# Fitting a nanobody to the helices of a hemerythrin-like protein

The surface this nanobody covers is helical, with leucines, methionines and a tryptophan lying among charged and polar side chains. It belongs to a hemerythrin-like domain-containing protein from Thermoflexus. Every structure and outcome here is a computed prediction, and none comes from a measurement.

Target sequence: MEPNGSLPAIAAALRAEHRLLRQMIARMADWLTEDVPPEALKERGRMLFEALEDHARYEEEELFAHLRKRSPQARRLVEMMELVHEEVRETLRAALGSPDPREDLWTLLQLSQEHFDVEEKEVFPLAEEPSEMRPPQEGSPCLT

Starting nanobody: EVQLVESGGGLVQAGGSLRLSCVASGITYLFQPRAWYRQPPGNERDWVATISFRNTYYADSVKGRFTVSRDNAKNTLYLQMNSLEPEDTATYYCWDFLYDIWGQGTLVTVSS

Folding the sequences together gives this model.
């Protein structure tokens, strides 16, 4: 629904959320190296997942939905990212269903960080570019 | 220093309502996930509700009766508690994920 000018603002917000989520991941990683009981690890892992899922749904609804219309290349890229979002969901389910969630939680943390890296390098730059490359009609050879 | 301070607890009759507040100071990220917990007398702390970036989540025992919200301008997390029952009697705490800190708690007593 939003015009092309709102995609850079959405990408900026998503990058800010990545910075916070990386700090949450780091906190969770600390707990995984500590003597935290499995039920507490699951509860904290669920809370991290709630933030990850909130972020992922916003991404899918506000950014990916628009990027997929831009080109076949953009469509393929966002479809790959959606598959990773589903893998994250499945990894958390495995952790919550396990009597010892540590290995699955480590996997969740690694998958999420790698996924953020790909989005920051490959997806967000597409949102930060204009959907059409039309110069302003100013008539000046030097645009300032 | 990062601190969380709960308030708004008290004595209320069953069926009544209370609104709890948790004021945060020294916290850098105003939109970060936070949670409400409660500790019934003689029991362990139980999770009650979480607020993430845009969404809220609730324990089954409080769904439809409790609502968590926040006011970022005031660094305050709220818990609106309606249709209170004696089983809701507890000390209520807020908790911050990033700093792993708790408030000192506010006591809610629901009389029959």
């Amino acid at each position: 629904m939003e015009p092309n000018g709102s995609l850079p603002a959405i990408a900026a917000a998503l990058r800010a959320e990545h910075r916070l989520l990386r700090q949450m991941i780091a906190r969770m990683a600390d707990w995984l190296t500590e003597d935290v009981p499995p039920e507490a690890l699951k509860e904290r892992g669920r809370m991290l997942f709630e933030a990850l899922e909130d972020h992922a749904r916003y991404e899918e609804e506000e950014l990916f939905a628009h990027l997929r219309k831009r080109s076949p290349q953009a469509r393929r890229l966002v479809e790959m990212m959606e598959l990773v979002h589903e893998e994250v969901r499945e990894t958390l389910r495995a952790a919550l269903g396990s009597p010892d969630p540590r290995e699955d939680l480590w996997t969740l943390l690694q998958l999420s960080q790698e996924h953020f890296d790909v989005e920051e390098k490959e997806v967000f730059p597409l949102a930060e570019e204009p959907s059409e490359m039309r110069p302003p009609q100013e008539g000046s050879p030097c645009l300032t | 220093e990062v601190q969380l301070v709960e308030s708004g607890g008290g004595l209320v009759q069953a069926g009544g309502s209370l609104r709890l507040s948790c004021v945060a100071s020294g916290i850098t990220y105003l939109f970060q996930p936070r949670a409400w917990y409660r500790q019934p007398p003689g029991n362990e702390r139980d999770w009650v509700a979480t607020i993430s970036f845009r969404n809220t989540y609730y324990a089954d025992s409080v769904k439809g009766r409790f609502t968590v919200s926040r006011d970022n301008a005031k660094n305050t997390l709220y818990l609106q508690m309606n249709s209170l029952e004696p089983e809701d009697t507890a000390t209520y705490y807020c908790w911050d994920f990033l700093y792993d800190i708790w408030g000192q708690g506010t006591l809610v007593t629901v009389s029959s």

Residues are numbered sequentially along each chain, without an antibody numbering scheme, and CDR1, CDR2 and CDR3 are the nanobody's binding loops. Each mutant is built from and compared with the running best, initially the starting nanobody.

## 1. W95M

Q: Can methionine stand in for Trp95 in CDR3?

A: W95M underperforms badly in silico. The tryptophan rests against the target's Trp31 and Met47, while the mutant has no reliably predicted position on the target. A slim, flexible chain probably cannot replace the broad ring.

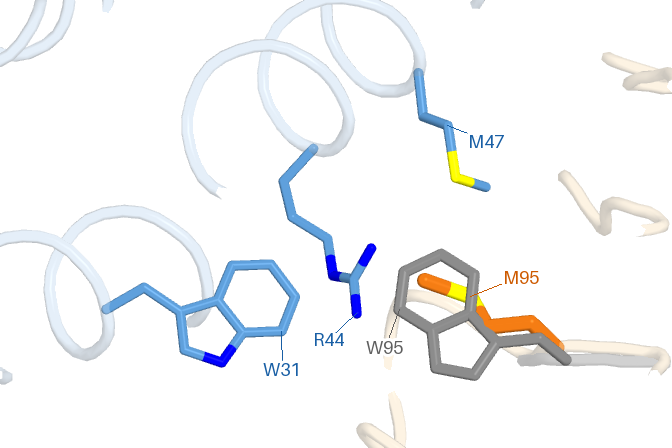
W95M beside target Trp31, Arg44 and Met47, with the old side chain gray, the new one orange and target residues blue. The close-ups each come from a single predicted structure, whose polar contacts are dashed; the text follows the consensus of the predictions, so the two can differ.

## 2. R54L

Q: What happens when Arg54 in CDR2 becomes leucine?

A: In silico, R54L underperforms by a wide margin. The binder's arginine forms salt bridges with target Glu17 and Asp54, shares backbone hydrogen bonds with that aspartate and lies against target Tyr58. The mutant's placement is uncertain, plausibly because leucine offers these acids no positive charge.

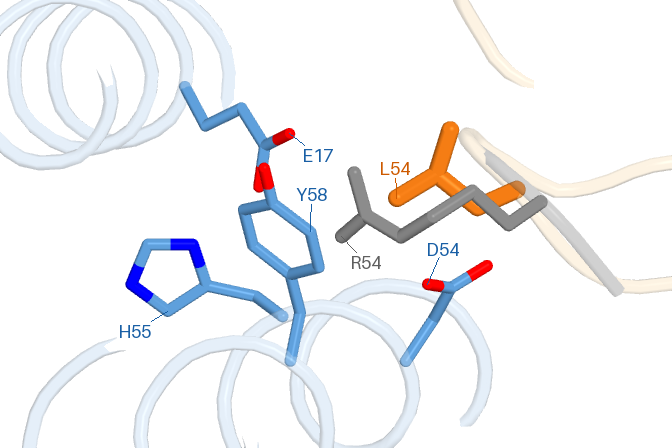
R54L laid onto the earlier design's pose, near target Glu17, Asp54, His55 and Tyr58.

## 3. S52K

Q: How does lysine fare in place of Ser52 in CDR2?

A: S52K falls far short of the running best in silico. Serine sits against target Asp54 and hydrogen-bonds to it. Lysine could in principle pair with that acid, but no dependable complex emerges, suggesting it is too long for the space.

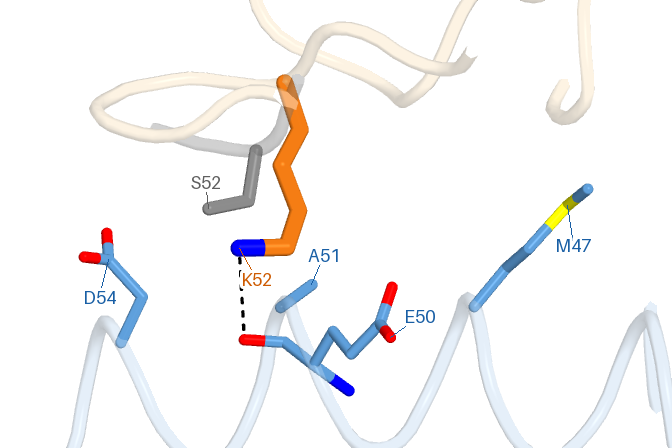
S52K with target Met47, Glu50, Ala51 and Asp54.

## 4. S52R

Q: And arginine at the same position?

A: S52R also underperforms heavily in silico. Serine's close hydrogen bond to target Asp54 gives way to an unsettled binding arrangement. As with lysine, bulk seems to outweigh any benefit of complementary charge.

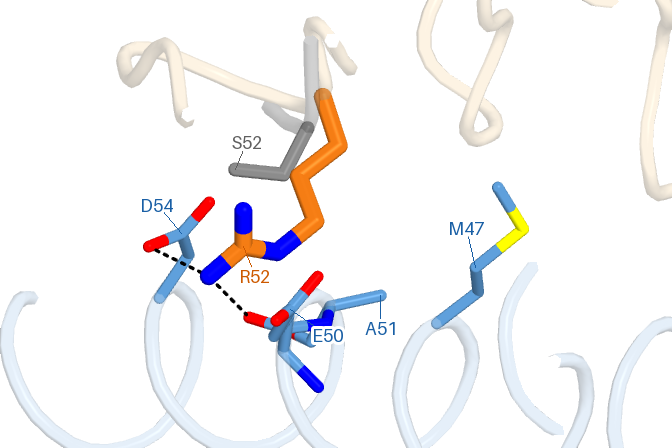
S52R near target Met47, Glu50, Ala51 and Asp54.

## 5. T50V

Q: What does swapping Thr50 in CDR2 for valine do?

A: T50V underperforms sharply in silico. Threonine only grazes target Met47 and Glu50, whereas the similarly shaped valine settles against Met47. The missing hydroxyl may matter, but the contacts do not explain so large a drop.

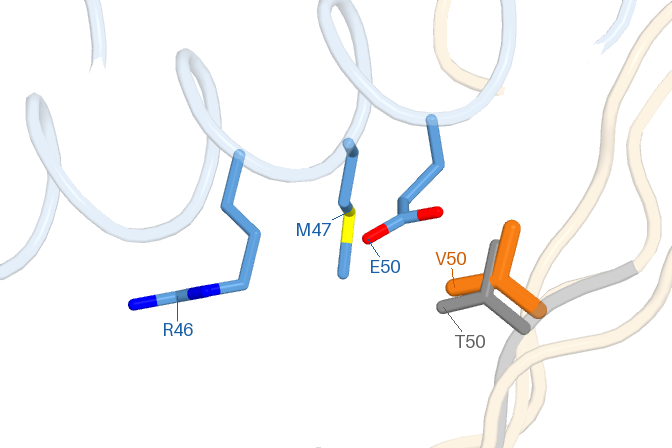
T50V beside target Arg46, Met47 and Glu50.

## 6. R54V

Q: Does valine suit the binder's position 54?

A: R54V trails far behind in silico. Arginine's salt bridges to target Glu17 and Asp54 are impossible for a short hydrocarbon, and the nanobody cannot be placed with confidence. This again suggests a need for charge and reach.

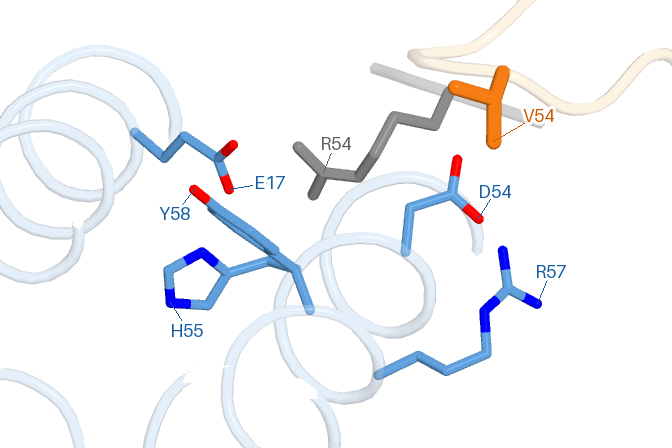
R54V with target Glu17, Asp54, His55, Arg57 and Tyr58.

## 7. F53L

Q: What if Phe53 in CDR2 becomes leucine?

A: F53L outperforms the starting design in silico and becomes the running best. Leucine gives up the ring's contacts with target Glu17, Leu20 and Leu21, but keeps those with Ala51, Asp54 and His55, including the backbone hydrogen bond to Asp54.

Nearby, binder Ser52 gains a hydrogen bond to the backbone of target Ala51, and binder Asn55 and Tyr57 gain hydrogen bonds to target Asp54. That aspartate loses its packing with Ser52 and its salt bridge with binder Arg54. The smaller side chain may let the loop settle into a better overall fit.

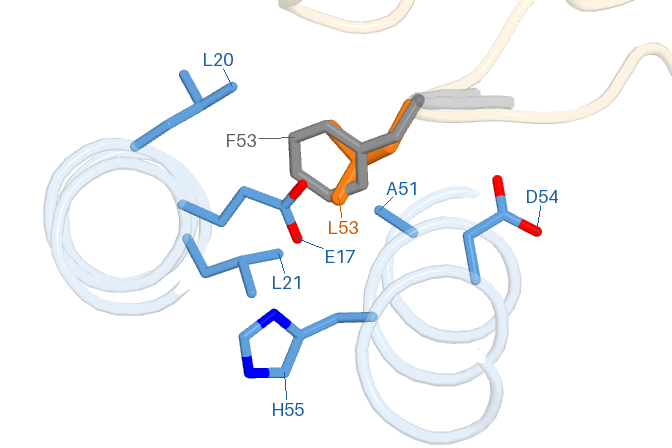
F53L among target Glu17, Leu20, Leu21, Ala51, Asp54 and His55.

## 8. F97W

Q: With F53L in place, how does tryptophan compare with Phe97 in CDR3?

A: F97W underperforms in silico. Phenylalanine nestles among target Met24, Arg27, Trp31, Arg44, Met47 and Leu48. Tryptophan keeps these, reaches Met28 and hydrogen-bonds to the Arg44 backbone. However, backbone hydrogen bonds linking binder Ser52 to target Ala51 and binder Asn55 to target Asp54 disappear, so the larger ring may nudge CDR2 out of place.

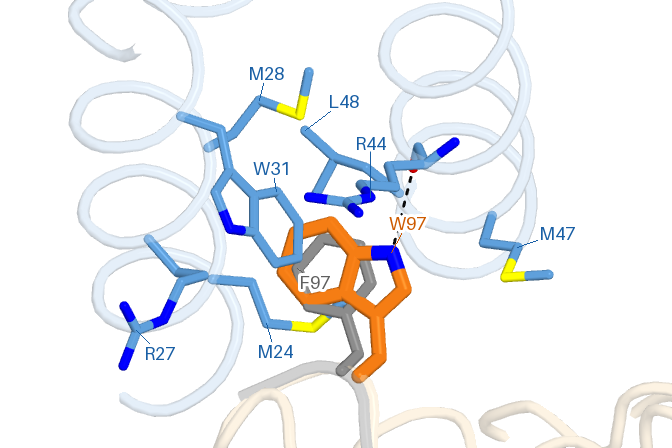
F97W among target Met24, Arg27, Met28, Trp31, Arg44, Met47 and Leu48.

## 9. Q32F

Q: What comes of changing Gln32 in CDR1 to phenylalanine?

A: The running best outperforms Q32F in silico. Glutamine leans on target Leu20, and the ring touches both Leu20 and Gln23. The added contact brings no advantage, and the reason for the decline is unclear.

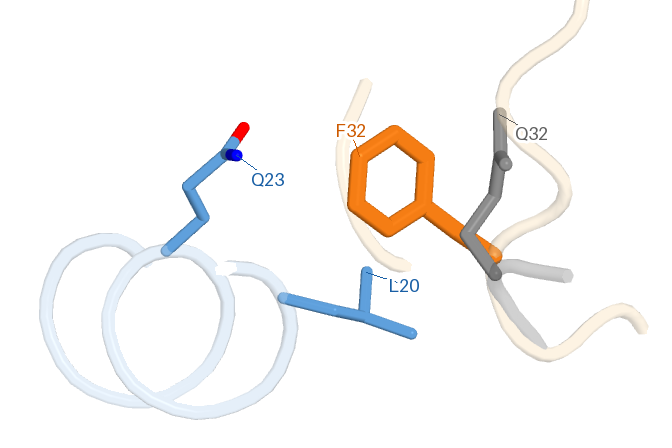
Q32F beside target Leu20 and Gln23.

## 10. D100Q

Q: Can glutamine take over from Asp100 in CDR3?

A: D100Q underperforms severely in silico. In the running best, the aspartate touches and hydrogen-bonds to target Trp31 and forms a salt bridge with target Arg44. Glutamine yields no trustworthy model of the complex, perhaps because it is both neutral and longer.

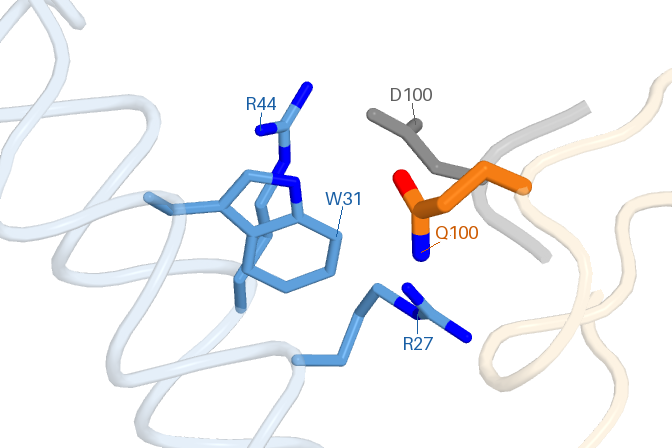
D100Q with target Arg27, Trp31 and Arg44.

## 11. S52F

Q: How does an aromatic ring do at the binder's position 52?

A: In silico, S52F lands far below the running best. Serine now hydrogen-bonds to target Asp54 and the Ala51 backbone, while phenylalanine leaves the docking uncertain. The ring has no hydroxyl and probably crowds the helix.

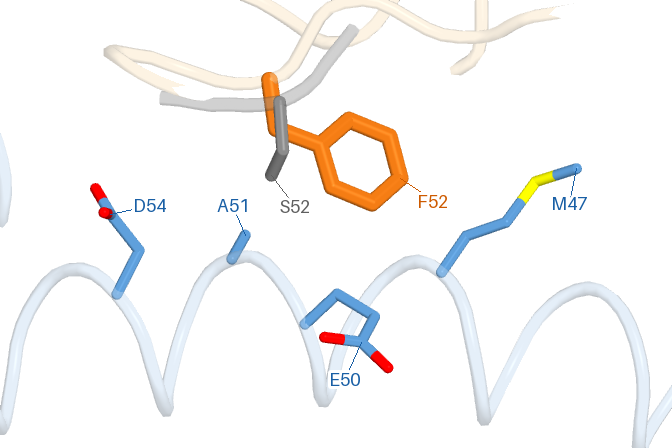
S52F near target Met47, Glu50, Ala51 and Asp54.

## 12. L98I

Q: What happens when Leu98 in CDR3 becomes its isomer, isoleucine?

A: L98I underperforms in silico. Both residues contact target Gln23 and Met24 and hydrogen-bond through their backbone to Arg27. Isoleucine adds target Leu20, but binder Arg54 stops resting against target Asp54. Branching closer to the backbone may alter how the nanobody sits.

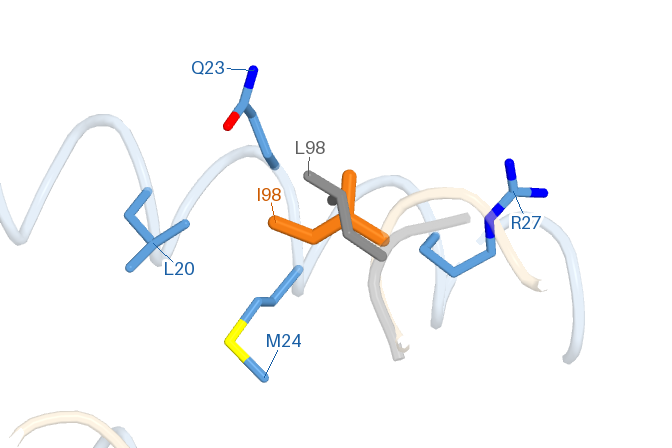
L98I with target Leu20, Gln23, Met24 and Arg27.

## 13. S52A

Q: What about alanine in place of the binder's Ser52?

A: S52A underperforms in silico, though less than the bulky replacements do. Alanine fits against target Glu50 and Ala51 but lacks serine's hydrogen bonds, and binder Arg54 loses its packing against target Asp54. Both small size and the hydroxyl appear to count.

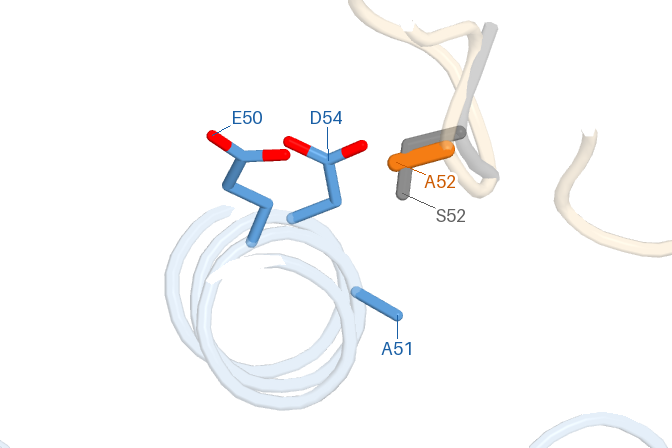
S52A beside target Glu50, Ala51 and Asp54.

## 14. Q32E

Q: How does glutamate fare in place of Gln32 in CDR1?

A: Q32E outperforms the running best in silico and is carried forward with F53L. Where glutamine lies against target Leu20, glutamate only brushes it. No new contact explains the gain, although a charged side chain may favor a more water-exposed position that suits the loop.

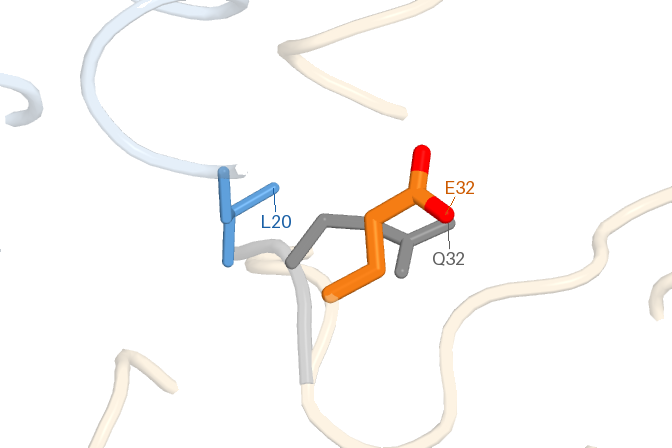
Q32E next to target Leu20.

## 15. R54N

Q: Can polar asparagine replace the binder's Arg54?

A: R54N underperforms the new running best in silico. Asparagine still touches target Asp54, but loses the backbone hydrogen bond to it, the Glu17 salt bridge and the Tyr58 contact. Binder Phe31 and Trp47 also part from target Glu17 and Met47, respectively, and binder Leu53 loses its backbone hydrogen bond to Asp54. Polarity alone seems insufficient.

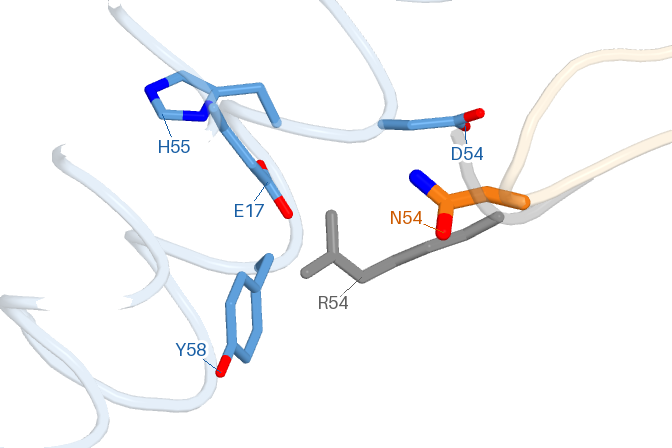
R54N with target Glu17, Asp54, His55 and Tyr58.

## 16. L30G

Q: What does trimming Leu30 in CDR1 to glycine do?

A: L30G roughly ties with the running best in silico and is not kept. Neither residue makes lasting contact with the target, which probably explains why the mutation matters so little.

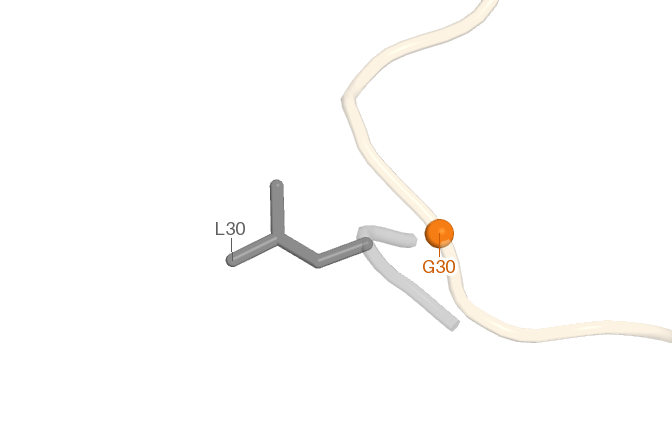
L30G, with no target residue close enough to draw.

## 17. L53Q

Q: How does glutamine compare with Leu53 in CDR2?

A: In silico, L53Q underperforms. Glutamine stays against target Ala51 and Asp54 and adds hydrogen bonds to Glu17 and the Ala51 backbone, while binder Arg54 regains its salt bridge to Asp54. But leucine's contact with target His55 and backbone hydrogen bond to Asp54 are gone, binder Tyr29 lets go of target Gln23, and binder Ser52 loses its bond to Asp54. The new polar links apparently do not repay those losses.

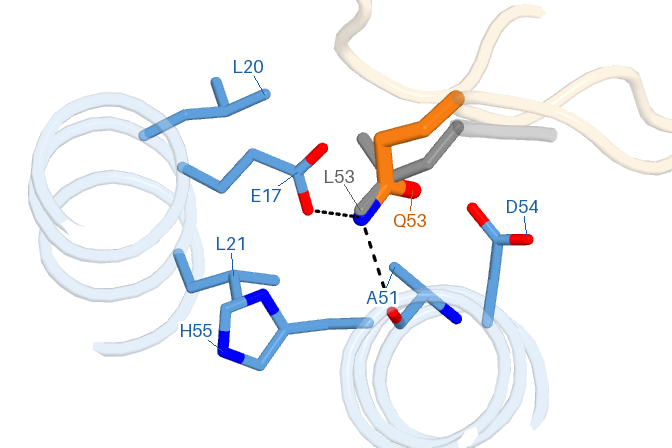
L53Q among target Glu17, Leu20, Leu21, Ala51, Asp54 and His55.

## 18. R54V

Q: How does valine at binder position 54 fare alongside F53L and Q32E?

A: R54V again underperforms by a large margin in silico. Valine touches target Asp54 but lacks arginine's backbone hydrogen bond to it, the Glu17 salt bridge and the Tyr58 contact. Binder Phe31 also leaves target Glu17 and Leu20, and binder Leu53 leaves target Ala51, suggesting that arginine helps seat both loops.

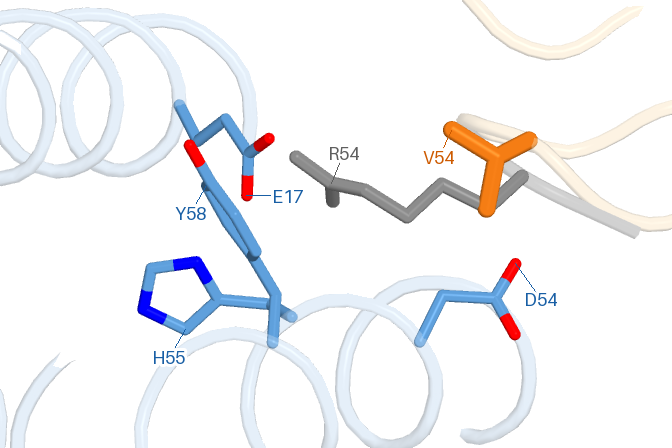
R54V near target Glu17, Asp54, His55 and Tyr58.

## What this target wants

The best design overall carries Q32E and F53L. It far outperforms the starting nanobody in silico, and its interface is predicted with confidence.

Final nanobody: EVQLVESGGGLVQAGGSLRLSCVASGITYLFEPRAWYRQPPGNERDWVATISLRNTYYADSVKGRFTVSRDNAKNTLYLQMNSLEPEDTATYYCWDFLYDIWGQGTLVTVSS

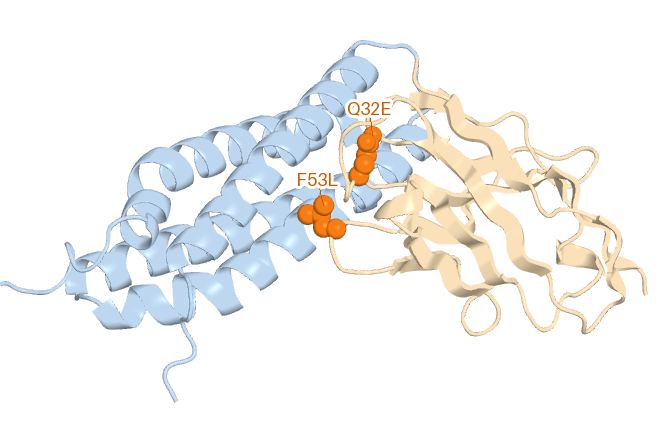
The final complex, with the target pale blue, the binder pale orange and the Q32E and F53L side chains as orange spheres.

Around the target's acidic Glu17 and Asp54, the predictions favor a closely fitted CDR2: a small hydroxyl-bearing serine at 52, leucine over phenylalanine or glutamine at 53, and a long, positive arginine at 54. Binder Asn55 and Tyr57 add hydrogen bonds to Asp54, and threonine is preferred to valine at 50.

On the hydrophobic patch around target Met24, Trp31 and Met47, they favor the CDR3 rings of Trp95 and Phe97, with leucine at 98 and aspartate at 100. In CDR1, glutamate is preferred at 32 despite its faint contact. Binder Tyr29, Phe31, Pro33, Tyr37 and Trp47 also meet the target, but their preferences are untested.

The predictions argue against bulk at binder position 52, shorter neutral residues at 54, methionine at 95, a larger ring at 97 and glutamine at 100. They also caution against chasing contacts, since several mutants touch more of the target locally and still underperform.